# Fitting a nanobody to PqqD

How can a binder satisfy an exposed strand edge, a patch of nonpolar side chains and a scattering of positive and negative charges all at once? That is the problem posed by this site on PqqD, the pyrroloquinoline quinone biosynthesis peptide chaperone from Methylobacteriaceae. Covering nonpolar surface is generally favorable, but polar groups that lose their water in the process need new partners.

Target sequence: MAAGDRPRLPRGVRLRNDETRGKWVLLAPERTFDLDDNAVAVLKLVDGARSVADIADELGKTYAADPRAIEADILVMLEGLAEKRVLER

Starting nanobody (VHH): QVQLQESGGGLVQAGGSLRLSCAASGTTVNIPYIGWYRQAPGKERELVAGIISYFVKEYADSVKSRFTISRDNAKNTVYLQMNSLKPEDTAVYYCAASLDLRSKEYYWGQGTQVTVSS

The two are predicted to dock like this:
């Protein structure tokens, strides 16, 4: 996963609000991924058009935080999701 | 060299609870993935739950809402809280860790037996 990659959710993987439990999840075949608030904020911007750098820039503006520090953190998370085949580079 | 030590297994009645622990040692770096797998006799090892990069918790659908994975970063220890246990949860539970998510190389513990009686 690199800052210039434009990640997307693969077919069969969906970001959903589970209103019964009051949390956001990724739904995948036979697996569910529970997301903390930071993961939700990142994944809502994952659309196959924004680069990881673009996502970090937007989150930096929204939270008044260093976008390069955000980029480093989310690259690790997005690499993990890609390895678990619930994210495409 | 990374070593993983599972503990907390045992015999429990259906509907009961157990808490498994996985203590990681032999490294000072953050471990980007730690997870729990299980293997029943005559079956293949299967995912139970995992923690990815501290932000994402993965669960097999068969254990969702009954099991909770958590991590104590100060102790480099991962826990599996297992509630509402069923006889079909009977298995050897293994802790697994990956230091590089791209390598697909895992370090495995020795396993801890969980037996759920009806």
């Amino acid at each position: 996963m690199a800052a210039g990659d434009r990640p997307r959710l693969p077919r069969g993987v969906r970001l959903r609000n589970d209103e019964t439990r009051g949390k956001w999840v990724l739904l995948a075949p036979e697996r569910t991924f529970d997301l903390d608030d930071n993961a939700v904020a990142v994944l809502k911007l994952v659309d196959g058009a924004r680069s990881v750098a673009d996502i970090a820039d937007e989150l930096g503006k929204t939270y008044a935080a260093d976008p390069r520090a955000i980029e480093a953190d989310i690259l690790v998370m997005l690499e993990g999701l890609a390895e678990k085949r619930v994210l495409e580079r | 060299q990374v070593q993983l030590q599972e503990s907390g297994g045992g015999l429990v009645q259906a509907g009961g609870s157990l808490r498994l622990s996985c203590a990681a040692s032999g490294t000072t770096v953050n471990i980007p993935y730690i997870g729990w797998y299980r293997q029943a006799p005559g079956k293949e090892r299967e995912l139970v739950a995992g923690i990815i990069s501290y932000f994402v918790k993965e669960y097999a659908d068969s254990v969702k809402s009954r099991f909770t994975i958590s991590r104590d970063n100060a102790k480099n220890t991962v826990y599996l809280q297992m509630n509402s246990l069923k006889p079909e949860d009977t298995a050897v539970y293994y802790c697994a860790a990956s230091l590089d998510l791209r390598s697909k190389e895992y370090y495995w513990g020795q396993g801890t037996q969980v037996t759920v009686s009806s």

Each effect rests on a model's rating of a predicted interface, so structures and outcomes alike are computed, not measured. Residues are numbered sequentially along each chain, not by an antibody scheme. Each candidate makes a mutation in the template, the best binder so far. CDR1, CDR2 and CDR3 are the nanobody's variable loops.

## 1. Tyr59Arg

What happens when arginine replaces Tyr59 in the binder's CDR2?

Prediction: Tyr59Arg scores about level with the template, which is kept. Tyrosine makes a backbone hydrogen bond with target Thr32 and rests against target Asp34. Arginine keeps that bond, leans on Thr32 and forms a salt bridge with Asp34. However, it also approaches the positive target Arg21, and binder Lys64 loses its packing against Thr32. The gains and costs plausibly cancel.

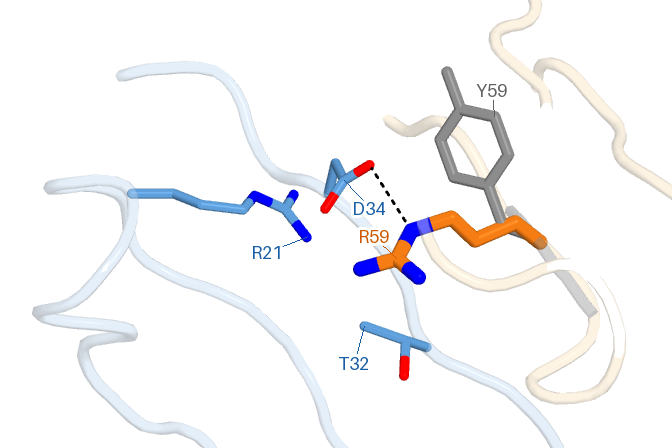
Tyr59Arg is shown with the old side chain in gray, the new one in orange, and target Arg21, Thr32 and Asp34 in blue. In every panel, a dashed line is a polar contact in that particular model; a bond that most other predictions lack is treated as absent in the text.

## 2. Tyr106Thr

How does the design respond to threonine in place of CDR3's Tyr106?

Prediction: Tyr106Thr leaves predicted affinity essentially unchanged and is not adopted. The tyrosine only grazes target Lys84, and threonine has no lasting contact with PqqD, so the ring appears to contribute little.

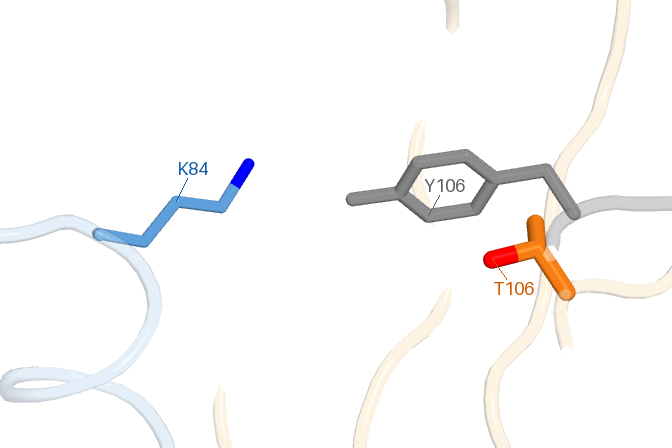
Tyr106Thr is shown beside target Lys84.

## 3. Tyr59Asp

What follows from putting aspartate at binder position 59?

Prediction: Tyr59Asp is far less likely to bind, by the model, and tyrosine stays. The candidate cannot be placed reliably on the target, so there are no new contacts to inspect. Since tyrosine lies against target Asp34, repulsion between carboxylates is a reasonable inference, and it fits the tolerance of arginine here.

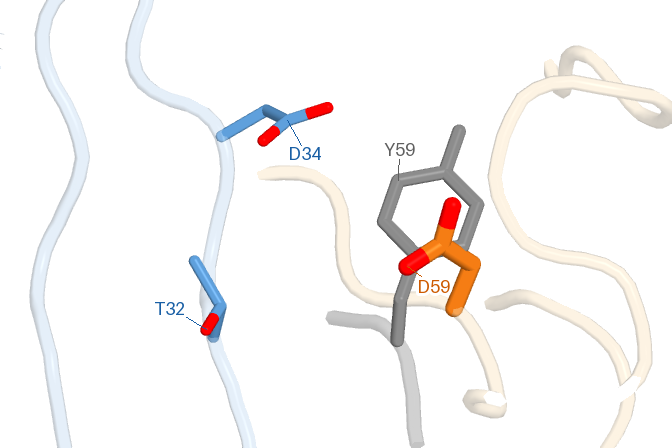
The site of Tyr59Asp appears with target Thr32 and Asp34.

## 4. Ile52Leu

Isoleucine and leucine are isomers; what does exchanging them at CDR2 position 52 do?

Prediction: Ile52Leu is predicted to bind more weakly and is set aside. Isoleucine sits against target Phe33 and Gly80. Leucine touches both and also target Lys84, while binder Glu58 gains packing against target Arg31. These contacts alone do not explain the decline, though moving the side chain's branch point may spoil a close fit.

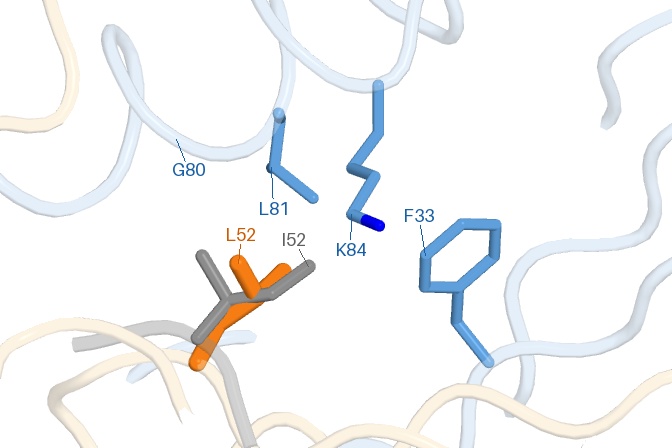
Ile52Leu is drawn among target Phe33, Gly80, Leu81 and Lys84.

## 5. Pro32Gln

What is the effect of glutamine in place of Pro32 in the binder's CDR1?

Prediction: With Pro32Gln, predicted affinity rises, and this candidate becomes the template. Proline has no persistent target contact, whereas glutamine hydrogen-bonds to the backbone of target Val76. Meanwhile, binder Tyr33 loses its hydrogen bond to target Lys84. The new bond, or the release of proline's constraint on the loop, may outweigh that loss.

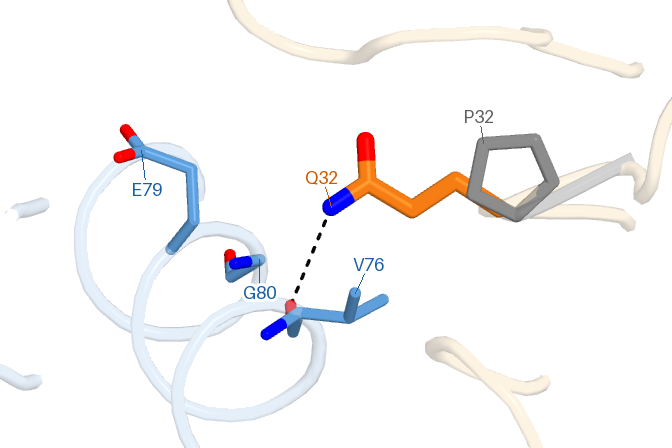
Pro32Gln is shown with target Val76, Glu79 and Gly80.

## 6. Lys104Gly

What happens if Lys104 in CDR3 is cut back to glycine?

Prediction: Lys104Gly scores about the same as the template, so lysine remains. Its salt bridge with target Glu83 disappears, and glycine supplies no stable contact in return. A salt bridge can be worth little overall, because both charges give up favorable interactions with water to form it, and that may apply here.

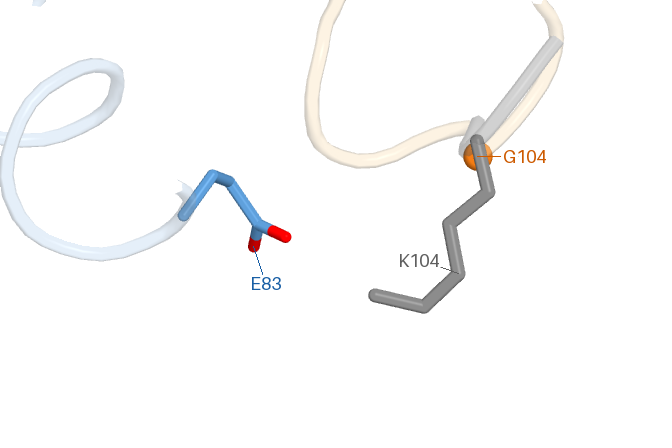
Lys104Gly appears next to target Glu83.

## 7. Tyr59Asp

With Gln32 now in the binder, how does aspartate fare at position 59?

Prediction: Tyr59Asp again scores far below the template and is dropped. Tyrosine pairs with the backbone of target Thr32 and covers target Asp34, while the aspartate candidate yields no trustworthy arrangement of the complex. The CDR1 mutation does not seem to offset the suspected repulsion.

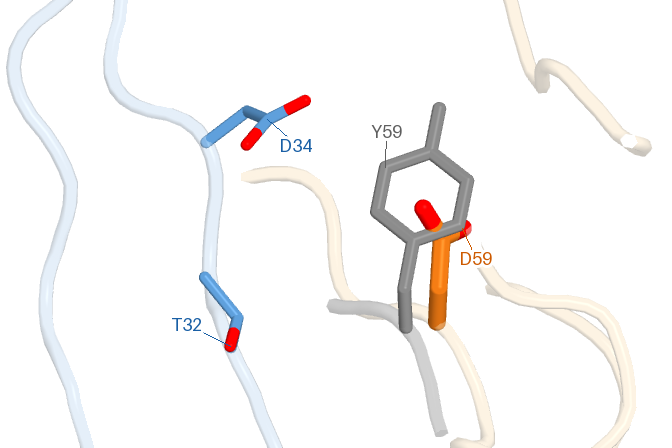
Target Thr32 and Asp34 are drawn at the site of Tyr59Asp.

## 8. Ser98Ile

What comes of replacing the small, polar Ser98 of CDR3 with isoleucine?

Prediction: Ser98Ile is predicted to bind more tightly and joins Pro32Gln in the template. Neither side chain makes steady contact with PqqD, but other contacts shift. Binder Tyr33 regains its hydrogen bond to target Lys84, and binder Phe55 and Leu101 pick up target Asp73 and Glu79, respectively. Binder Val56 loses its packing with target Leu81, as does binder Arg102 with target Glu83. An indirect effect on loop shape is possible, though the contacts do not establish a cause.

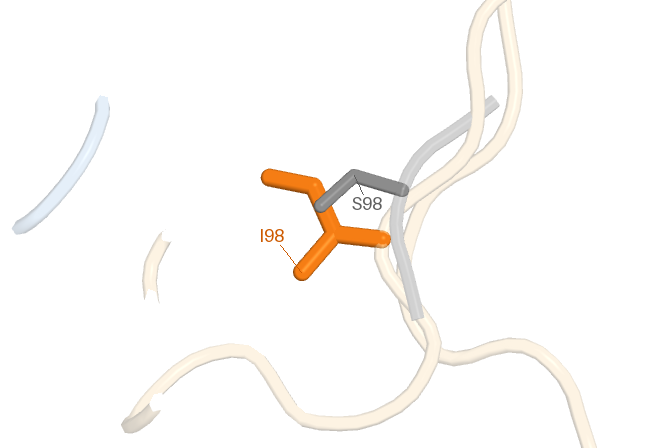
Ser98Ile is shown with no target residue near enough to draw.

## 9. Ser53Ile

How does the same exchange, serine to isoleucine, play out at CDR2 position 53?

Prediction: Predicted affinity falls with Ser53Ile, and serine is retained. Serine lightly brushes target Val76 and Met77. Isoleucine presses against Val76, but the neighboring binder Ile52 loses target Phe33. The extra bulk may nudge the loop, trading a useful contact for a lesser one.

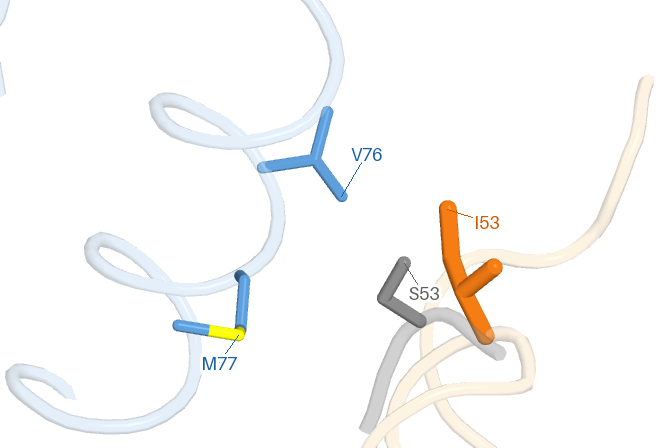
Ser53Ile is drawn with target Val76 and Met77.

## 10. Tyr33Glu

Binder Tyr33 in CDR1 faces target Lys84; what does glutamate do in its place?

Prediction: Tyr33Glu is predicted to bind much more weakly, and the template stands. Tyrosine both hydrogen-bonds to the lysine and lies against it, whereas glutamate offers a salt bridge alone. Binder Ile52 gains contact with Lys84, but binder Tyr37 loses its hydrogen bond there, and binder Gln32 and Leu47 lose their packing against target Val76 and Arg31. Charge pairing apparently cannot replace a ring that may also organize its neighbors.

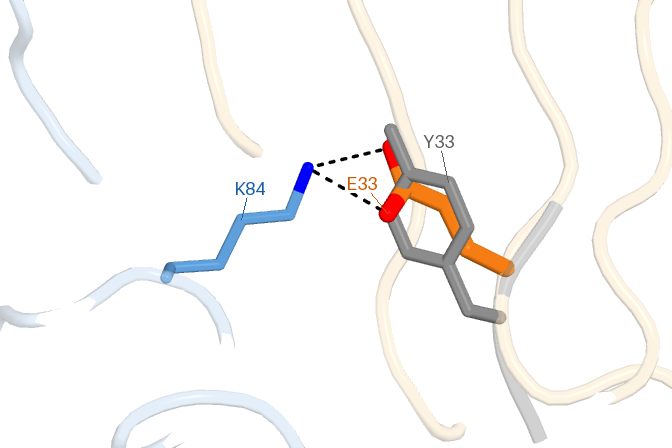
Tyr33Glu is shown facing target Lys84.

## 11. Phe55His

What results when histidine takes over from Phe55 in CDR2?

Prediction: Phe55His scores above the template and is carried forward with Pro32Gln/Ser98Ile. Phenylalanine lies against target Asp36, Asn38, Asp73 and Met77, a largely polar setting. Histidine preserves the backbone bond to Asp36 and most of the packing, and adds hydrogen bonds to Asp36 and Asp73. The likely advantage is a ring that remains flat but can also serve the carboxylates it covers.

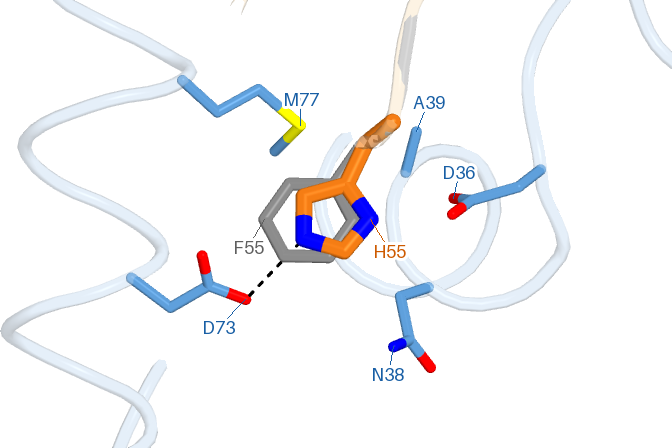
Phe55His appears among target Asp36, Asn38, Ala39, Asp73 and Met77.

## 12. Ile52Leu

In the Pro32Gln/Phe55His/Ser98Ile template, what does leucine do at position 52?

Prediction: Predicted affinity falls sharply with Ile52Leu, so isoleucine stays. Leucine keeps target Gly80 but exchanges target Phe33 for Leu81. Binder Gln32, Tyr37 and Leu47 also lose their respective contacts with target Val76, Lys84 and Arg31. Leucine's decline in both backgrounds suggests that shape matters here as well as nonpolar character.

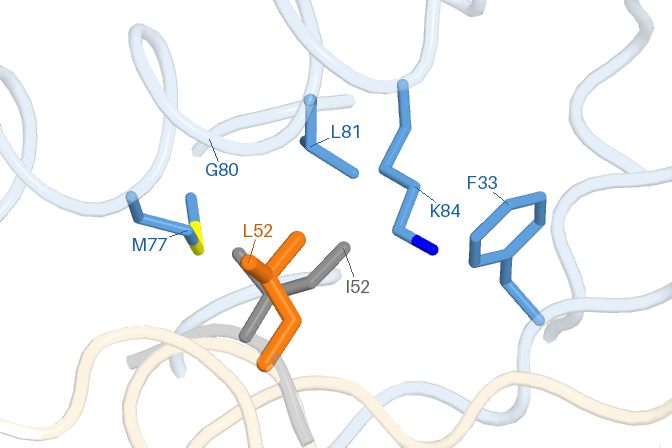
Ile52Leu is shown with target Phe33, Met77, Gly80, Leu81 and Lys84.

## 13. Val56Tyr

How does the interface respond to tyrosine in place of CDR2's Val56?

Prediction: By the model, Val56Tyr is much less likely to bind, and it is not kept. Valine nestles among target Phe33, Leu35, Met77 and Leu81. Tyrosine reaches target Ala39 and hydrogen-bonds to the Met77 backbone, but gives up Phe33. Binder Tyr33 and Tyr37 lose their bonds to target Lys84, and binder Gln32 leaves target Val76. The ring is probably too large to fit without disturbing the surrounding interface.

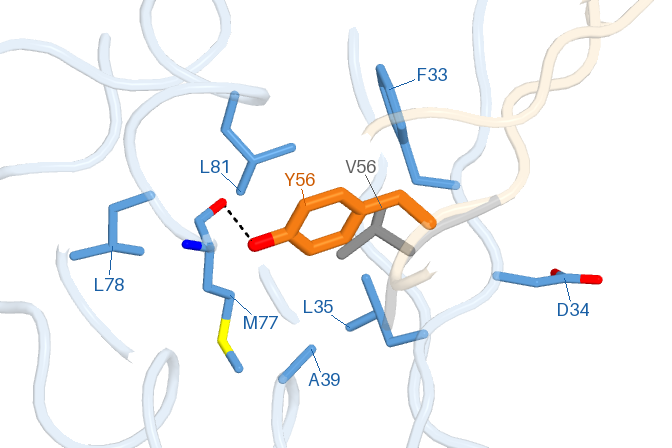
Val56Tyr is drawn with target residues including Phe33, Leu35, Ala39, Met77 and Leu81.

## 14. Ser103Thr

What does an added methyl group do when CDR3's Ser103 becomes threonine?

Prediction: Ser103Thr makes no appreciable difference to predicted affinity, and the template is unchanged. Neither residue holds a contact with PqqD, and this small change seems to have little indirect effect.

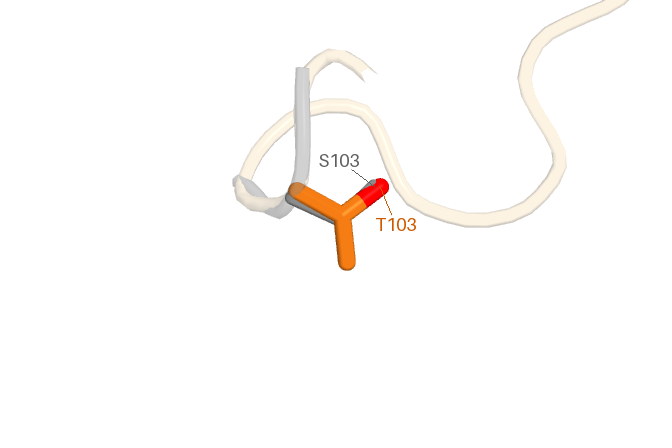
Ser103Thr appears alone, with no target residue within drawing range.

## 15. Val56Phe

How does phenylalanine, which lacks tyrosine's hydroxyl, fare at binder position 56?

Prediction: Val56Phe scores below the template, so valine remains. Like tyrosine, phenylalanine gains target Ala39 and loses target Phe33. Binder His55 also parts from target Asn38, and binder Tyr59 from target Asp34. Both rings lower predicted affinity, which points to bulk as a shared problem; the hydroxyl may account for tyrosine's steeper fall.

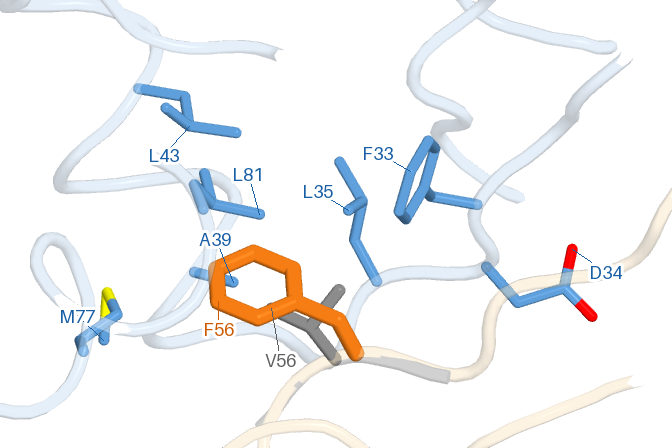
Val56Phe is shown amid target residues including Phe33, Leu35, Ala39, Met77 and Leu81.

## 16. Tyr33Asp

What happens with aspartate, shorter than glutamate, at binder position 33?

Prediction: Tyr33Asp is predicted to bind far more weakly and is discarded. Tyrosine's hydrogen bond and packing give way to a glancing contact with target Lys84. Binder Tyr37 loses its bond to that lysine, and binder Leu47 loses target Arg31. The similar results for both acids suggest that the ring's shape and reach matter more than an opposite charge.

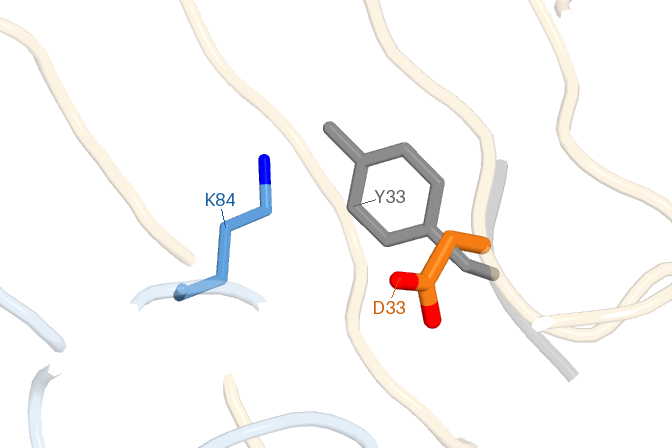
Tyr33Asp is drawn beside target Lys84.

## 17. Leu101Thr

What is the effect of the smaller, more polar threonine at Leu101 in CDR3?

Prediction: Leu101Thr is less likely to bind, by the model, and leucine stays. Leucine lies across target Glu79, Gly80 and Glu83, while threonine maintains no contact. Binder Arg102 also loses Glu79, and binder Gln32 loses target Val76. Glycine leaves a shallow hollow on a helix, which leucine may be long enough to cover.

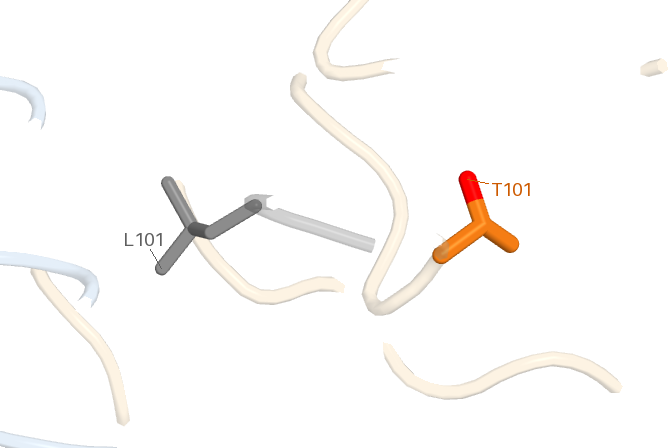
Leu101Thr is shown with the old binder overlaid on the new pose and no target residue close enough to draw.

## 18. Lys104Gly

How does glycine at position 104 fare now that the binder also carries His55 and Ile98?

Prediction: Predicted affinity holds roughly steady with Lys104Gly, which is not adopted. Lysine here forms salt bridges with target Glu79 and Glu83 but sits near the positive target Arg89. Glycine merely skims Glu83, and binder Tyr106 gains a hydrogen bond to target Lys84. In both backgrounds, the lysine seems to add little on balance.

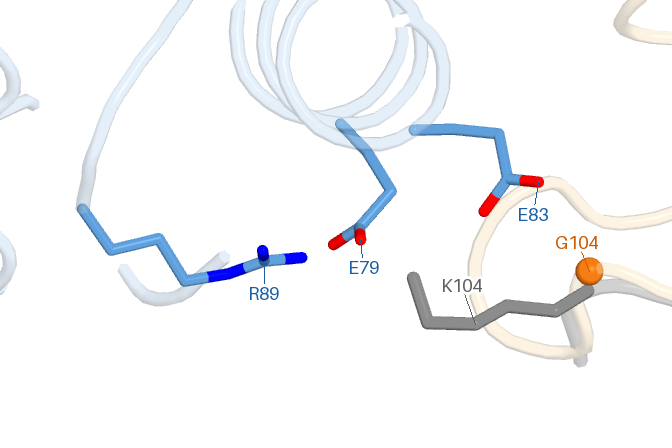
Lys104Gly appears with target Glu79, Glu83 and Arg89.

## The resulting design

The best design is Pro32Gln/Phe55His/Ser98Ile. It scores far above the starting nanobody, and its interface is predicted with confidence.

Final sequence: QVQLQESGGGLVQAGGSLRLSCAASGTTVNIQYIGWYRQAPGKERELVAGIISYHVKEYADSVKSRFTISRDNAKNTVYLQMNSLKPEDTAVYYCAAILDLRSKEYYWGQGTQVTVSS

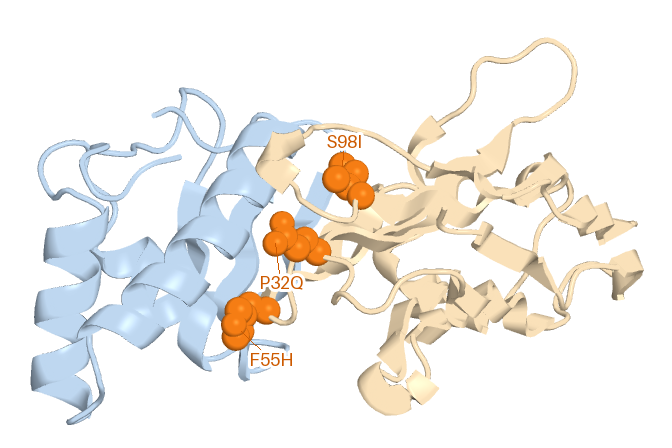
The whole final complex is shown with the target in pale blue, the binder in pale orange and the side chains of Pro32Gln/Phe55His/Ser98Ile as orange spheres.

## What PqqD wants from a binder

The predictions favor a binder that pairs with the target's strand edge: the backbones of binder residues 55, 57, 59 and 61 bond to those of target Asp36, Asp34, Thr32 and Glu30. Beside this edge, compact, beta-branched Ile52 and Val56 in the binder suit the nonpolar patch around target Phe33. Binder Tyr33 supplies a ring and a hydrogen bond to target Lys84, joined by binder Tyr37 and Glu58, neither of which is tested by mutation.

On the helical side, the model prefers a hydrogen-bonding ring at binder position 55, glutamine at 32 and the reach of leucine at 101. Isoleucine at 98 is favored without steady target contact. Binder positions 103, 104 and 106 tolerate the mutations tried, and 59 accepts tyrosine or arginine.

The predictions argue against acids at binder position 33, aspartate at 59, aromatic rings at 56, leucine at 52 and the added bulk of isoleucine at 53. They favor adding polar partners where the existing packing can largely be preserved.